A loop tyrosine lies at the heart of this site on a Roadblock/LC7 domain-containing protein from Cyanobacteriota, with a glutamate beside it and nonpolar side chains nearby. The binder is a nanobody (VHH). All structures, and every gain, loss or neutral effect, are computational estimates rather than measurements.

Target: MTINTAKLESILQNFVTGTSEVQGAALVSPDGLPLASSLPSEMDEERVSAMSAAMLSLGERIGSELSRGFLDRIYVEGEQGYGILTNCGEYAVLLVLASKAAKQGVLLLEIKRVIPELKSALDPIRKISGAYDESSQVDE

Starting nanobody: QLQLVESGGGLVQAGGSMRLSCAASGTGHIMLMVWHRQAPGKQRELVAKISAYRTNYDDSVKGRFTISRDNTKNTVYLQMNSLKVEDTAVYYCAAVTYQDVNLVYWGQGTQVTVSS

Folding the sequences together gives this model.
């Protein structure tokens, strides 16, 4: 059992219910491990997570091979809505599913607001960083 | 449960090279792997870390040490070049899994001795 699963799912559920036109969200490790999700019941969390990792892998390859740098975001715009994959620090990516009615600027702002909460829940810094990171333990 | 076994340490002349290995076995999805070292009379210090996206190094080893990962063997390496007497220490591998970010798994350590 992961110690952070319930917290991460609570953050995602609040994000999905509290953000207009967001239909689902999934937090995924870079290699496709589902970490948390708030998805429509017809969607398979493991398949969504695997697709998110594949998107990330290709995006990072484009970034490195074409000198665009580390992945920030990928947009998939379909006829029925958007899939937005956003870098969520070193350990995860966030996939957000939104309806076609979403106002993109508002959606991006809300995604930017939730990212720090998710990153904080995944941060192992205190336990592994050694002596120099003792001061960072007081940062929130 | 995750178990870590280091190997590759030993005696090397200053200016030389050495490669450490850390093999992970057991259960859990690794979020982060690190190398620490502890010289006699000093605190344990971070040397290098690797996650899926990033590598990071302590300033004292930057440009001389390289951390890398072989995903097929679940093994992390530390390539140490241009070794200095000051690099003499016990080197420890550690890992954190997604299953519990507050739990750190440590290896037993491997001695690296750099002679002048």
């Amino acid at each position: 059992m992961t110690i952070n699963t319930a917290k991460l799912e609570s953050i995602l559920q609040n994000f999905v219910t509290g953000t207009s036109e967001v239909q689902g969200a999934a937090l995924v490790s870079p290699d496709g491990l589902p970490l948390a999700s708030s998805l429509p019941s017809e969607m398979d969390e493991e398949r969504v997570s695997a697709m998110s990792a594949a998107m990330l892998s290709l995006g990072e390859r484009i970034g490195s091979e074409l000198s665009r740098g580390f992945l920030d975001r990928i947009y998939v715009e379909g006829e029925q809505g958007y899939g937005i994959l956003t870098n969520c620090g070193e350990y995860a990516v966030l996939l957000v599913l939104a309806s076609k009615a979403a106002k993109q600027g508002v959606l991006l702002l809300e995604i930017k607001r939730v990212i720090p909460e998710l990153k904080s829940a995944l941060d192992p810094i205190r336990k592994i960083s050694g002596a120099y990171d003792e001061s960072s333990q007081v940062d929130e | 449960q995750l178990q870590l076994v280091e190997s590759g340490g030993g005696l090397v002349q200053a200016g030389g090279s050495m490669r450490l290995s850390c093999a992970a076995s057991g259960t859990g999805h690794i979020m982060l792997m690190v190398w620490h070292r502890q010289a006699p009379g000093k605190q344990r210090e971070l040397v290098a870390k690797i996650s899926a996206y990033r590598t990071n190094y302590d300033d004292s080893v930057k440009g001389r040490f390289t951390i890398s990962r072989d995903n097929t063997k679940n093994t992390v390496y530390l390539q140490m070049n241009s070794l200095k007497v000051e690099d003499t220490a016990v080197y420890y591998c550690a890992a954190v899994t997604y299953q519990d970010v507050n739990l750190v798994y440590w290896g037993q350590g491997t001695q690296v001795t750099v002679s002048s």

Residues are numbered sequentially along each chain, not by an antibody scheme. The tyrosine, target Tyr91, meets all three binding loops of the nanobody: Met31 and Leu32 in CDR1, Ser51 in CDR2 and Tyr98 in CDR3. Its neighbor Glu90 forms a salt bridge with binder Lys49, while target Pro124 and Ile128 offer nonpolar surface to CDR1 and CDR3. Each mutant is made from, and compared with, the best design so far, called the parent.

## Mutant 1: S51L

S51L, in CDR2, is expected to hurt. The serine hydrogen-bonds to target Glu90 and rests against Tyr91, whereas the mutant cannot be placed reliably on the target. Leucine has no hydroxyl to offer the carboxylate, and its bulk may crowd this polar spot.

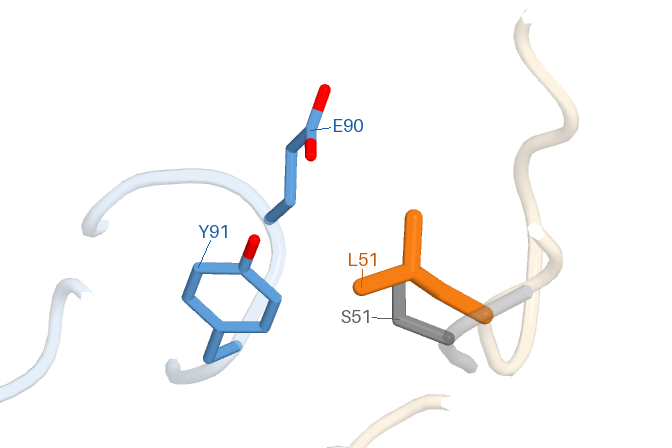
S51L beside target Glu90 and Tyr91, with the old side chain gray, the new one orange and target residues blue. Throughout, dashed lines are the polar contacts of just the one model drawn; some don't hold up in repeat predictions, and the text doesn't count them.

## Mutant 2: R54I+D100Y

R54I+D100Y performs on a par with the parent in silico and is not kept. In CDR2, Arg54 lies against target Phe70 and Glu90; isoleucine retains only Glu90. In CDR3, Asp100 has no stable partner, but tyrosine reaches target Thr2. Meanwhile, binder Gln99 loses its packing on Thr2, and binder Tyr53 gains a hydrogen bond to target Glu60. These gains and losses may cancel.

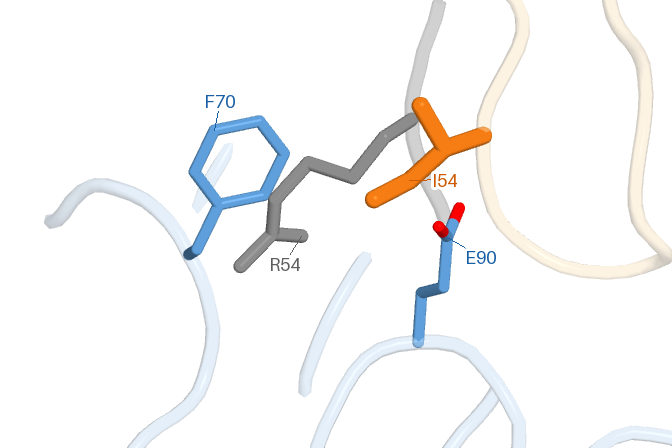
R54I with target Phe70 and Glu90.

## Mutant 3: L32P+V104L

L32P+V104L is expected to be a far weaker binder. In the parent, Leu32 of CDR1 contacts target Tyr91 and Ile128, and Val104 of CDR3 contacts target Lys127 and Ile128. No dependable complex emerges for the mutant. Proline, which constrains the backbone and lacks an amide hydrogen, may distort CDR1, though the larger leucine could also contribute.

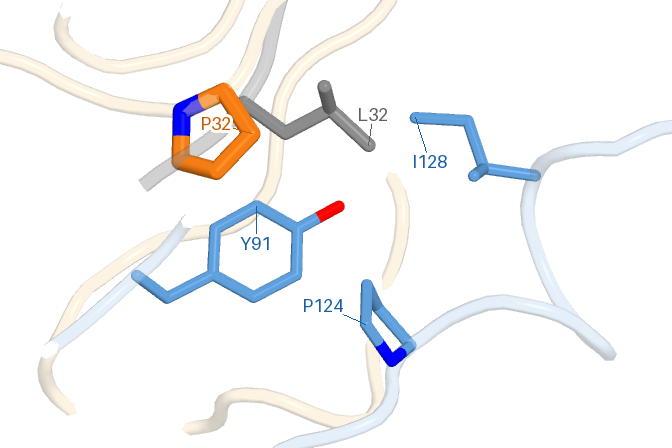
L32P overlaid on the parent's pose, with target Tyr91, Pro124 and Ile128.

## Mutant 4: M31K

The CDR1 replacement M31K underperforms severely in silico. Methionine fits against the rings of target Tyr91 and Pro124; with lysine, the binding geometry becomes uncertain. Both side chains are long and flexible, so the likely cost is bringing a charge onto a nonpolar surface.

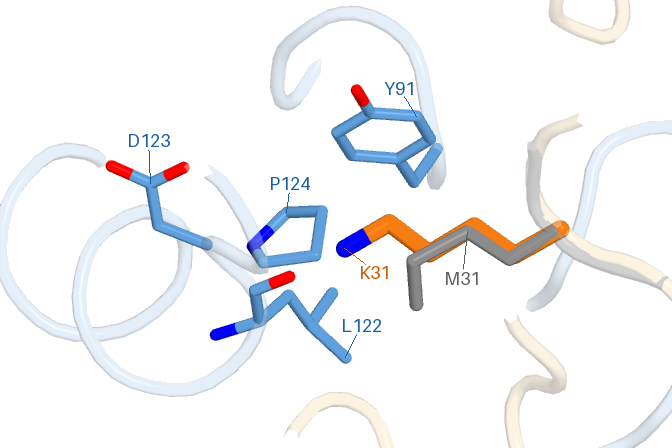
M31K overlaid on the parent's pose, with target Tyr91, Leu122, Asp123 and Pro124.

## Mutant 5: Y98E

In CDR3, Y98E is expected to hurt greatly. Binder Tyr98 nestles among target Ser29, Leu33, Leu35 and Tyr91 and hydrogen-bonds to the backbone of Tyr91. The mutant has no well-defined placement. Glutamate probably cannot replace the ring's packing, and its carboxylate cannot donate a hydrogen bond as a hydroxyl can.

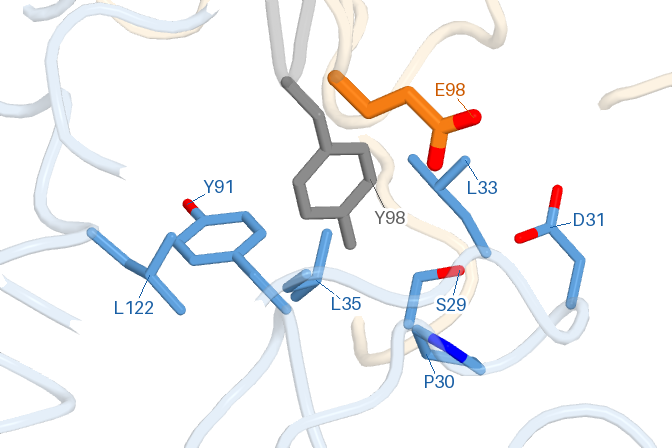
Y98E overlaid on the parent's pose, with target Ser29, Leu33, Leu35 and Tyr91.

## Mutant 6: Q99T+N102V

With Q99T+N102V, both in CDR3, the nanobody is expected to be a much weaker binder. The parent's Gln99 leans on target Thr2, and its Asn102 only grazes target Lys127. Such modest contacts do not explain why the mutant lacks a reliable pose. Two new β-branched side chains might alter the loop's shape, but their effects are not separated.

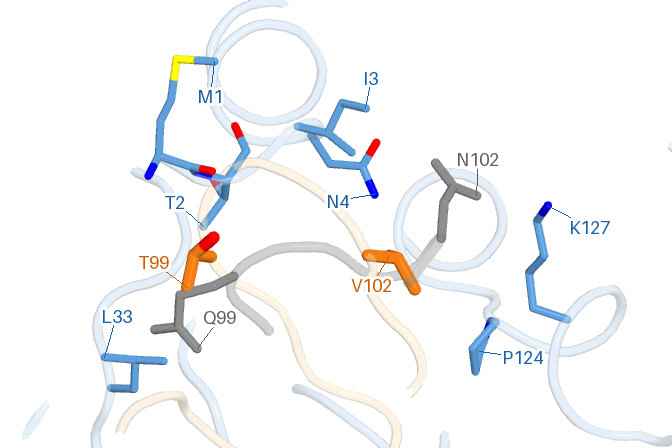
Q99T+N102V overlaid on the parent's pose, with target Thr2, Ile3 and Lys127.

## Mutant 7: Y98W+V101I

The CDR3 pair Y98W+V101I underperforms by a wide margin in silico. In the parent, Tyr98 occupies the pocket by target Leu33, Leu35 and Tyr91, while Val101 skims target Leu122 and its surroundings. Neither new side chain can be positioned with confidence. Tryptophan is aromatic but larger than tyrosine and lacks its hydroxyl, making it a plausible cause, although this pair alone cannot establish that.

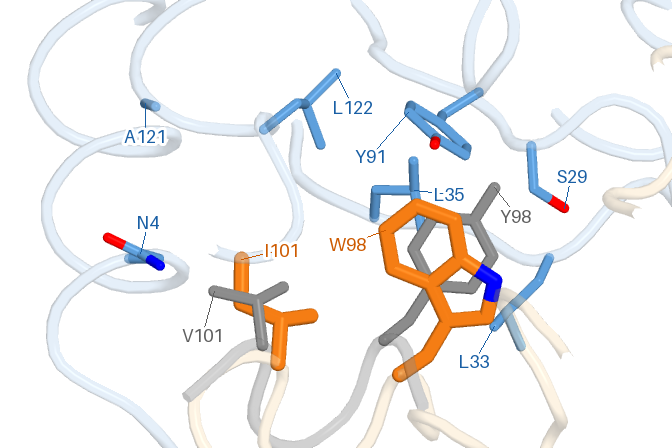
Y98W+V101I with target Leu33, Leu35, Tyr91 and Leu122.

## Mutant 8: Y98V+V104D

Y98V+V104D is expected to hurt severely. The mutant yields no trustworthy complex. Valine is probably too short to reproduce the packing of binder Tyr98, and its side chain cannot hydrogen-bond to target Tyr91. Aspartate at binder position 104 might suit target Lys127 but would also put a charge beside Ile128. Either replacement could be costly.

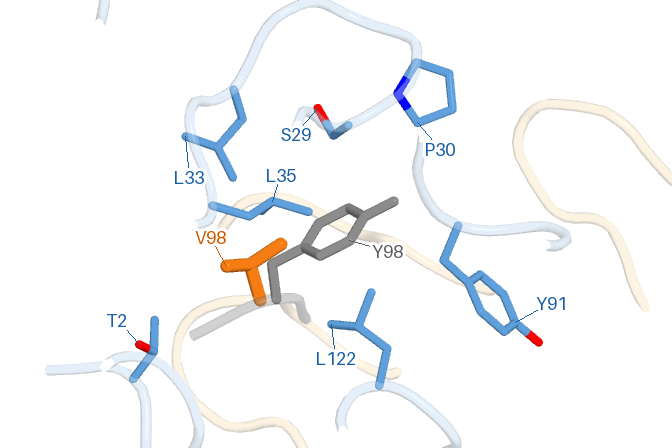
Y98V overlaid on the parent's pose, with target Ser29, Leu33, Leu35 and Tyr91.

## Mutant 9: Y53D

Y53D, in CDR2, is expected to make little difference, and the parent stays. The tyrosine spreads across target Pro30, Leu56, Glu60 and Glu90. Aspartate instead sits near the like charge of Glu60, and the nanobody shifts on the target. These contacts would suggest a penalty, so they do not explain the neutral result; the shift may compensate.

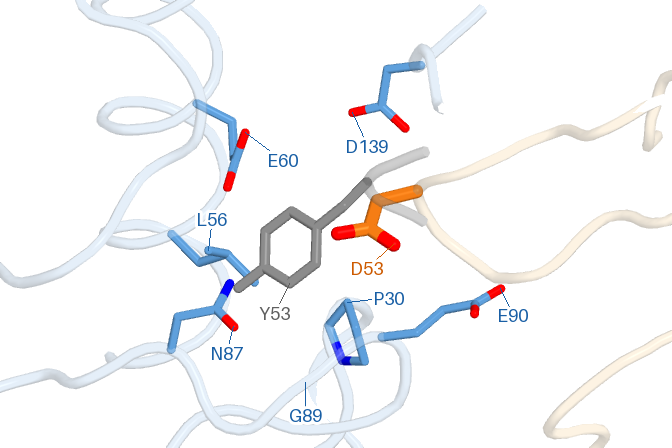
Y53D with target Pro30, Leu56, Glu60 and Glu90.

## Mutant 10: M31W

A far weaker binder is expected from M31W. The methionine's fit against target Tyr91 and Pro124 gives way to an uncertain pose. Tryptophan is largely nonpolar, but its rigid double ring may not fit where a slender chain does. Together with M31K, this suggests that both shape and polarity matter here.

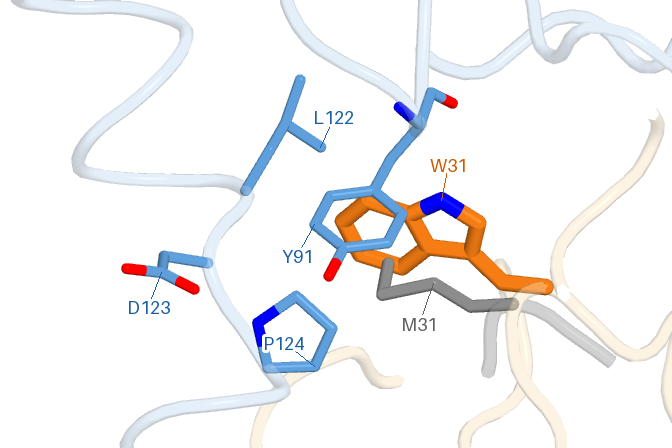
M31W with target Tyr91, Leu122, Asp123 and Pro124.

## Mutant 11: N102G

N102G roughly matches the parent in silico and is not carried forward. This CDR3 position trades a glancing contact with target Lys127 for one with Ile125. Binder His36, in the framework, loses its hydrogen bond to the backbone of target Ile128, and binder Val104 no longer presses on target Lys127. Neither those interactions nor the asparagine side chain appears essential.

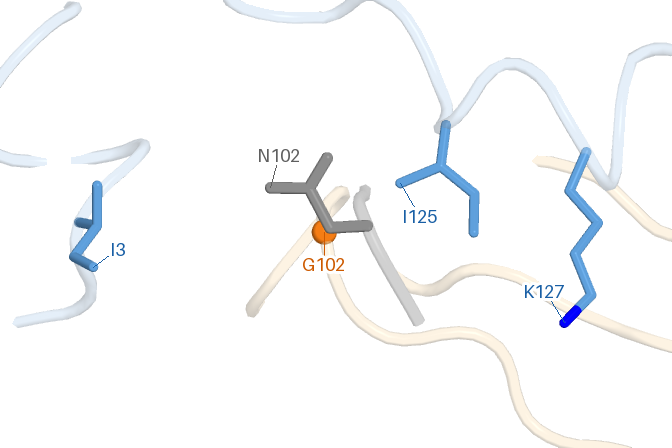
N102G with target Ile3, Ile125 and Lys127.

## Mutant 12: V101I

On its own, V101I outperforms the parent in silico and becomes the new parent. Valine only brushes target Asn4, Ala121, Leu122, Pro124 and Lys127, whereas isoleucine settles against Leu122. One extra carbon probably closes a small nonpolar gap, outweighing the lost packing of binder Gln99 on target Thr2. The result also points to Y98W as the likely liability in mutant 7.

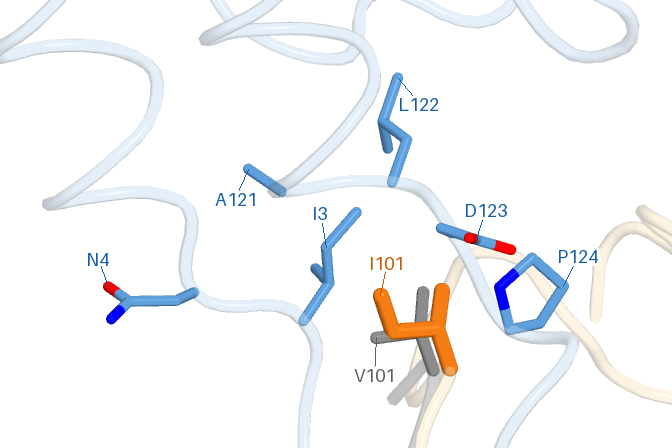
V101I with target Asn4, Ala121, Leu122 and Pro124.

## Mutant 13: I101P

I101P is expected to leave binding about unchanged, so Ile101 stays. Proline contacts target Ile3 in place of Leu122. Elsewhere, binder His29 gains a hydrogen bond to target Asp31, and binder Val96 loses its packing against target Pro124. This part of CDR3 seems able to use either of two nonpolar partners.

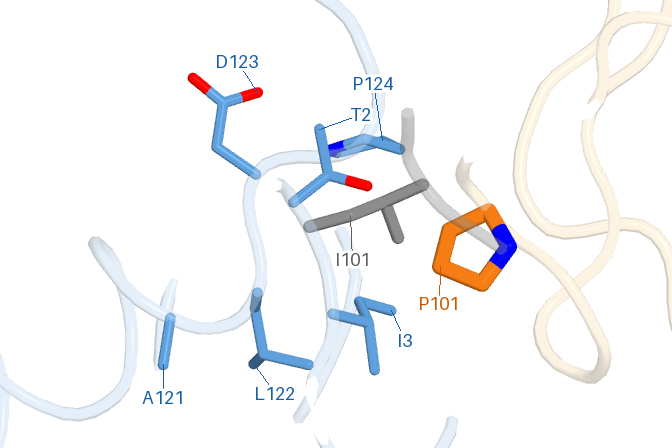
I101P with target Ile3, Leu122 and Pro124.

## Mutant 14: Y98E+V104Y

In silico, Y98E+V104Y greatly underperforms the parent. The replacements remove the ring that sits among target Leu33, Leu35 and Tyr91 and enlarge a side chain near target Ile128, leaving no convincing bound arrangement. Given mutant 5, Y98E is probably enough to cause the loss. V104Y does not rescue it, and its own effect is unknown.

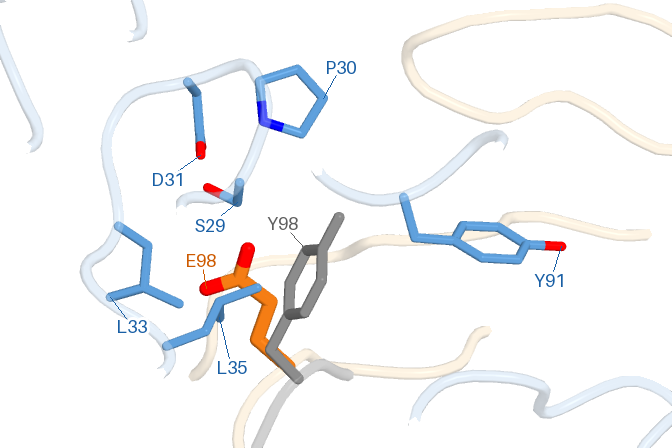
Y98E overlaid on the parent's pose, with target Ser29, Leu33, Leu35 and Tyr91.

## Mutant 15: L32M+R54Y

L32M+R54Y is expected to be a stronger binder, and both replacements are carried forward. Methionine keeps the leucine's contacts with target Tyr91 and Ile128. Tyrosine preserves the arginine's packing against target Phe70 and Glu90 and adds a hydrogen bond to Asn87, on a target strand. That bond, with a ring well suited to Phe70, is a plausible source of the gain, but neither replacement is tested alone.

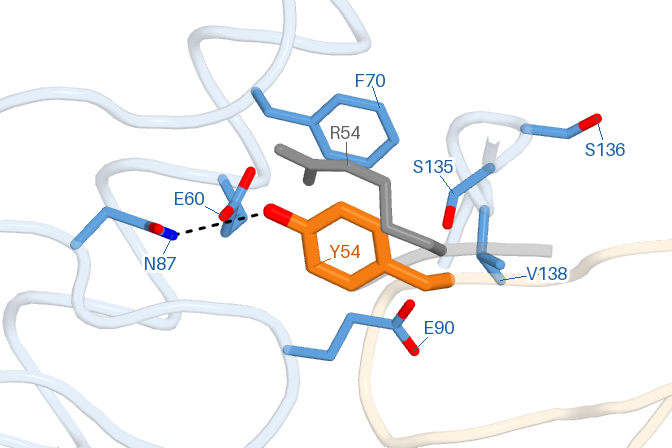
R54Y with target Phe70, Asn87 and Glu90.

## Mutant 16: Y53Q+Y98I

Combining Y53Q with Y98I is expected to hurt considerably. In the parent, Tyr53 covers target Pro30, Leu56 and Glu60, and Tyr98 holds its pocket and its bond to the backbone of target Tyr91. The mutant's placement is unresolved. Since binder position 53 tolerates aspartate, suspicion falls mainly on Y98I, which is nonpolar but supplies neither ring nor hydroxyl.

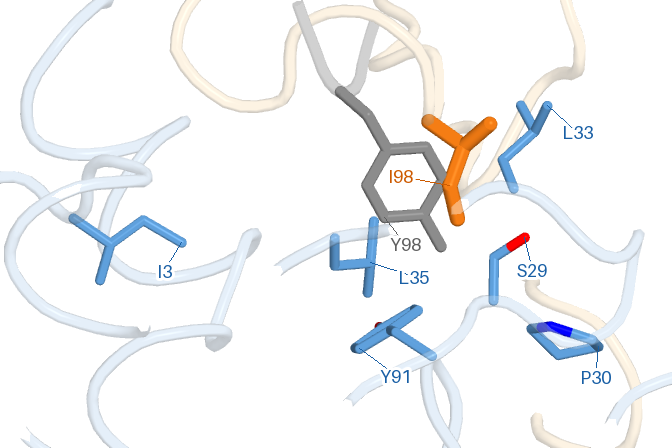
Y98I with target Ser29, Leu33, Leu35 and Tyr91.

## Mutant 17: M32V+Q99E

M32V+Q99E is expected to help, and this mutant becomes the parent. In CDR1, valine retains the methionine's contact with target Tyr91 but gives up Ile128. In CDR3, glutamate, like glutamine, only skirts target Met1, Thr2 and Ile3, and a faint contact with target Leu33 disappears. The contacts do not account for the gain, which cannot be assigned to either replacement.

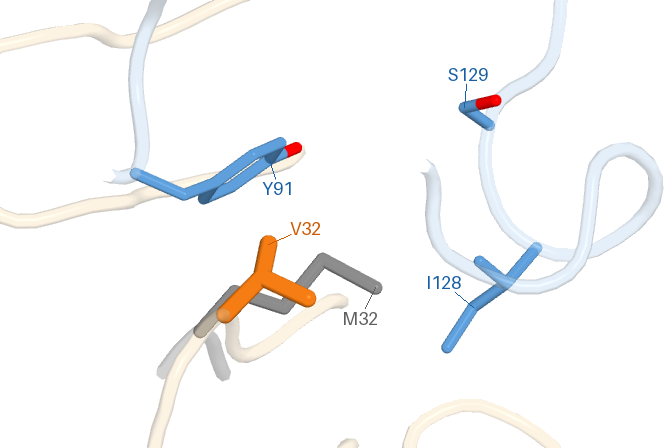
M32V with target Tyr91, Ile128 and Ser129.

## Mutant 18: Y57K

Y57K, in CDR2, underperforms sharply in silico and is dropped. Neither tyrosine nor lysine makes a lasting contact with the target, so the interface offers no direct explanation. The ring may support the nanobody's own structure around CDR2.

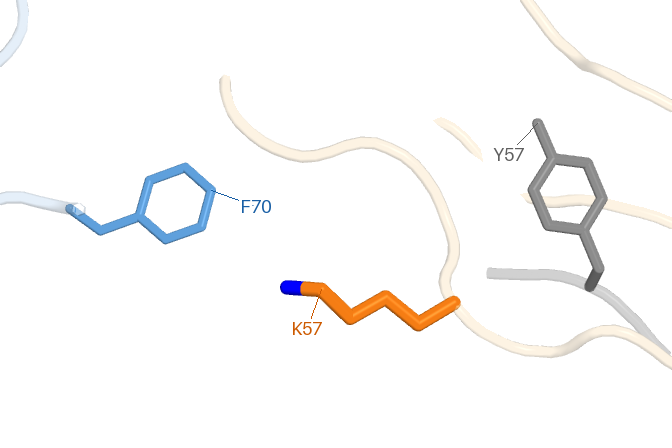
Y57K with target Phe70, the parent overlaid on the mutant's pose.

## The final design

The best design overall is mutant 17, which differs from the start by L32V+R54Y+Q99E+V101I. It far outperforms the starting nanobody in silico, and its interface is predicted with confidence.

Final nanobody: QLQLVESGGGLVQAGGSMRLSCAASGTGHIMVMVWHRQAPGKQRELVAKISAYYTNYDDSVKGRFTISRDNTKNTVYLQMNSLKVEDTAVYYCAAVTYEDINLVYWGQGTQVTVSS

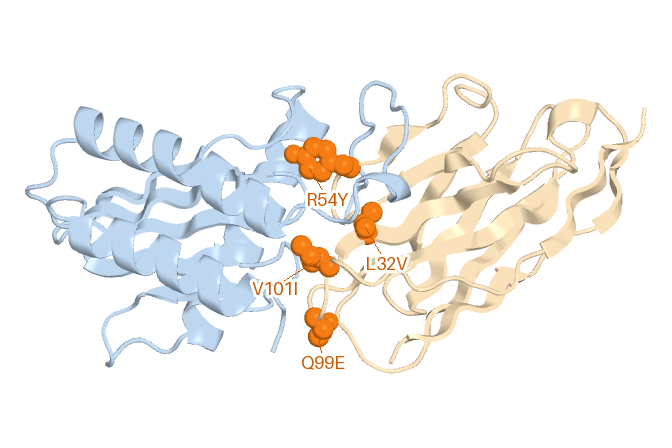
The whole final complex, with the target pale blue, the binder pale orange and side chains that differ from the start as orange spheres.

## What this target wants from a binder

The predictions favor a binder that surrounds target Tyr91 with closely fitted side chains. Binder position 98 calls for tyrosine, which combines packing against target Leu33 and Leu35 with a hydrogen bond to the Tyr91 backbone. Every mutant lacking it fares far worse, although only glutamate is tested alone. Binder position 31 favors slender, uncharged methionine against target Tyr91 and Pro124, while position 32 accommodates leucine, methionine or valine.

Around target Glu90, the favored arrangement is a small hydrogen-bonding serine at binder position 51, alongside the Lys49 salt bridge, which is never varied. The best design also places a tyrosine at position 54 to reach target Phe70 and Asn87. In CDR3, position 101 favors a nonpolar side chain that reaches the target, with isoleucine and proline about equal. Binder Val34 and Val96, also never varied, cover target Ile128.

The predictions argue against replacing binder Tyr98, and against lysine or tryptophan at position 31, leucine at 51 and lysine at 57. Proline at 32, replacements at 104 and Q99T+N102V also merit caution, though that evidence comes only from double mutants. Contacts alone are an incomplete guide: the well-packed binder Tyr53 can give way to aspartate with little predicted effect, whereas Tyr57, with no stable target partner, is best retained.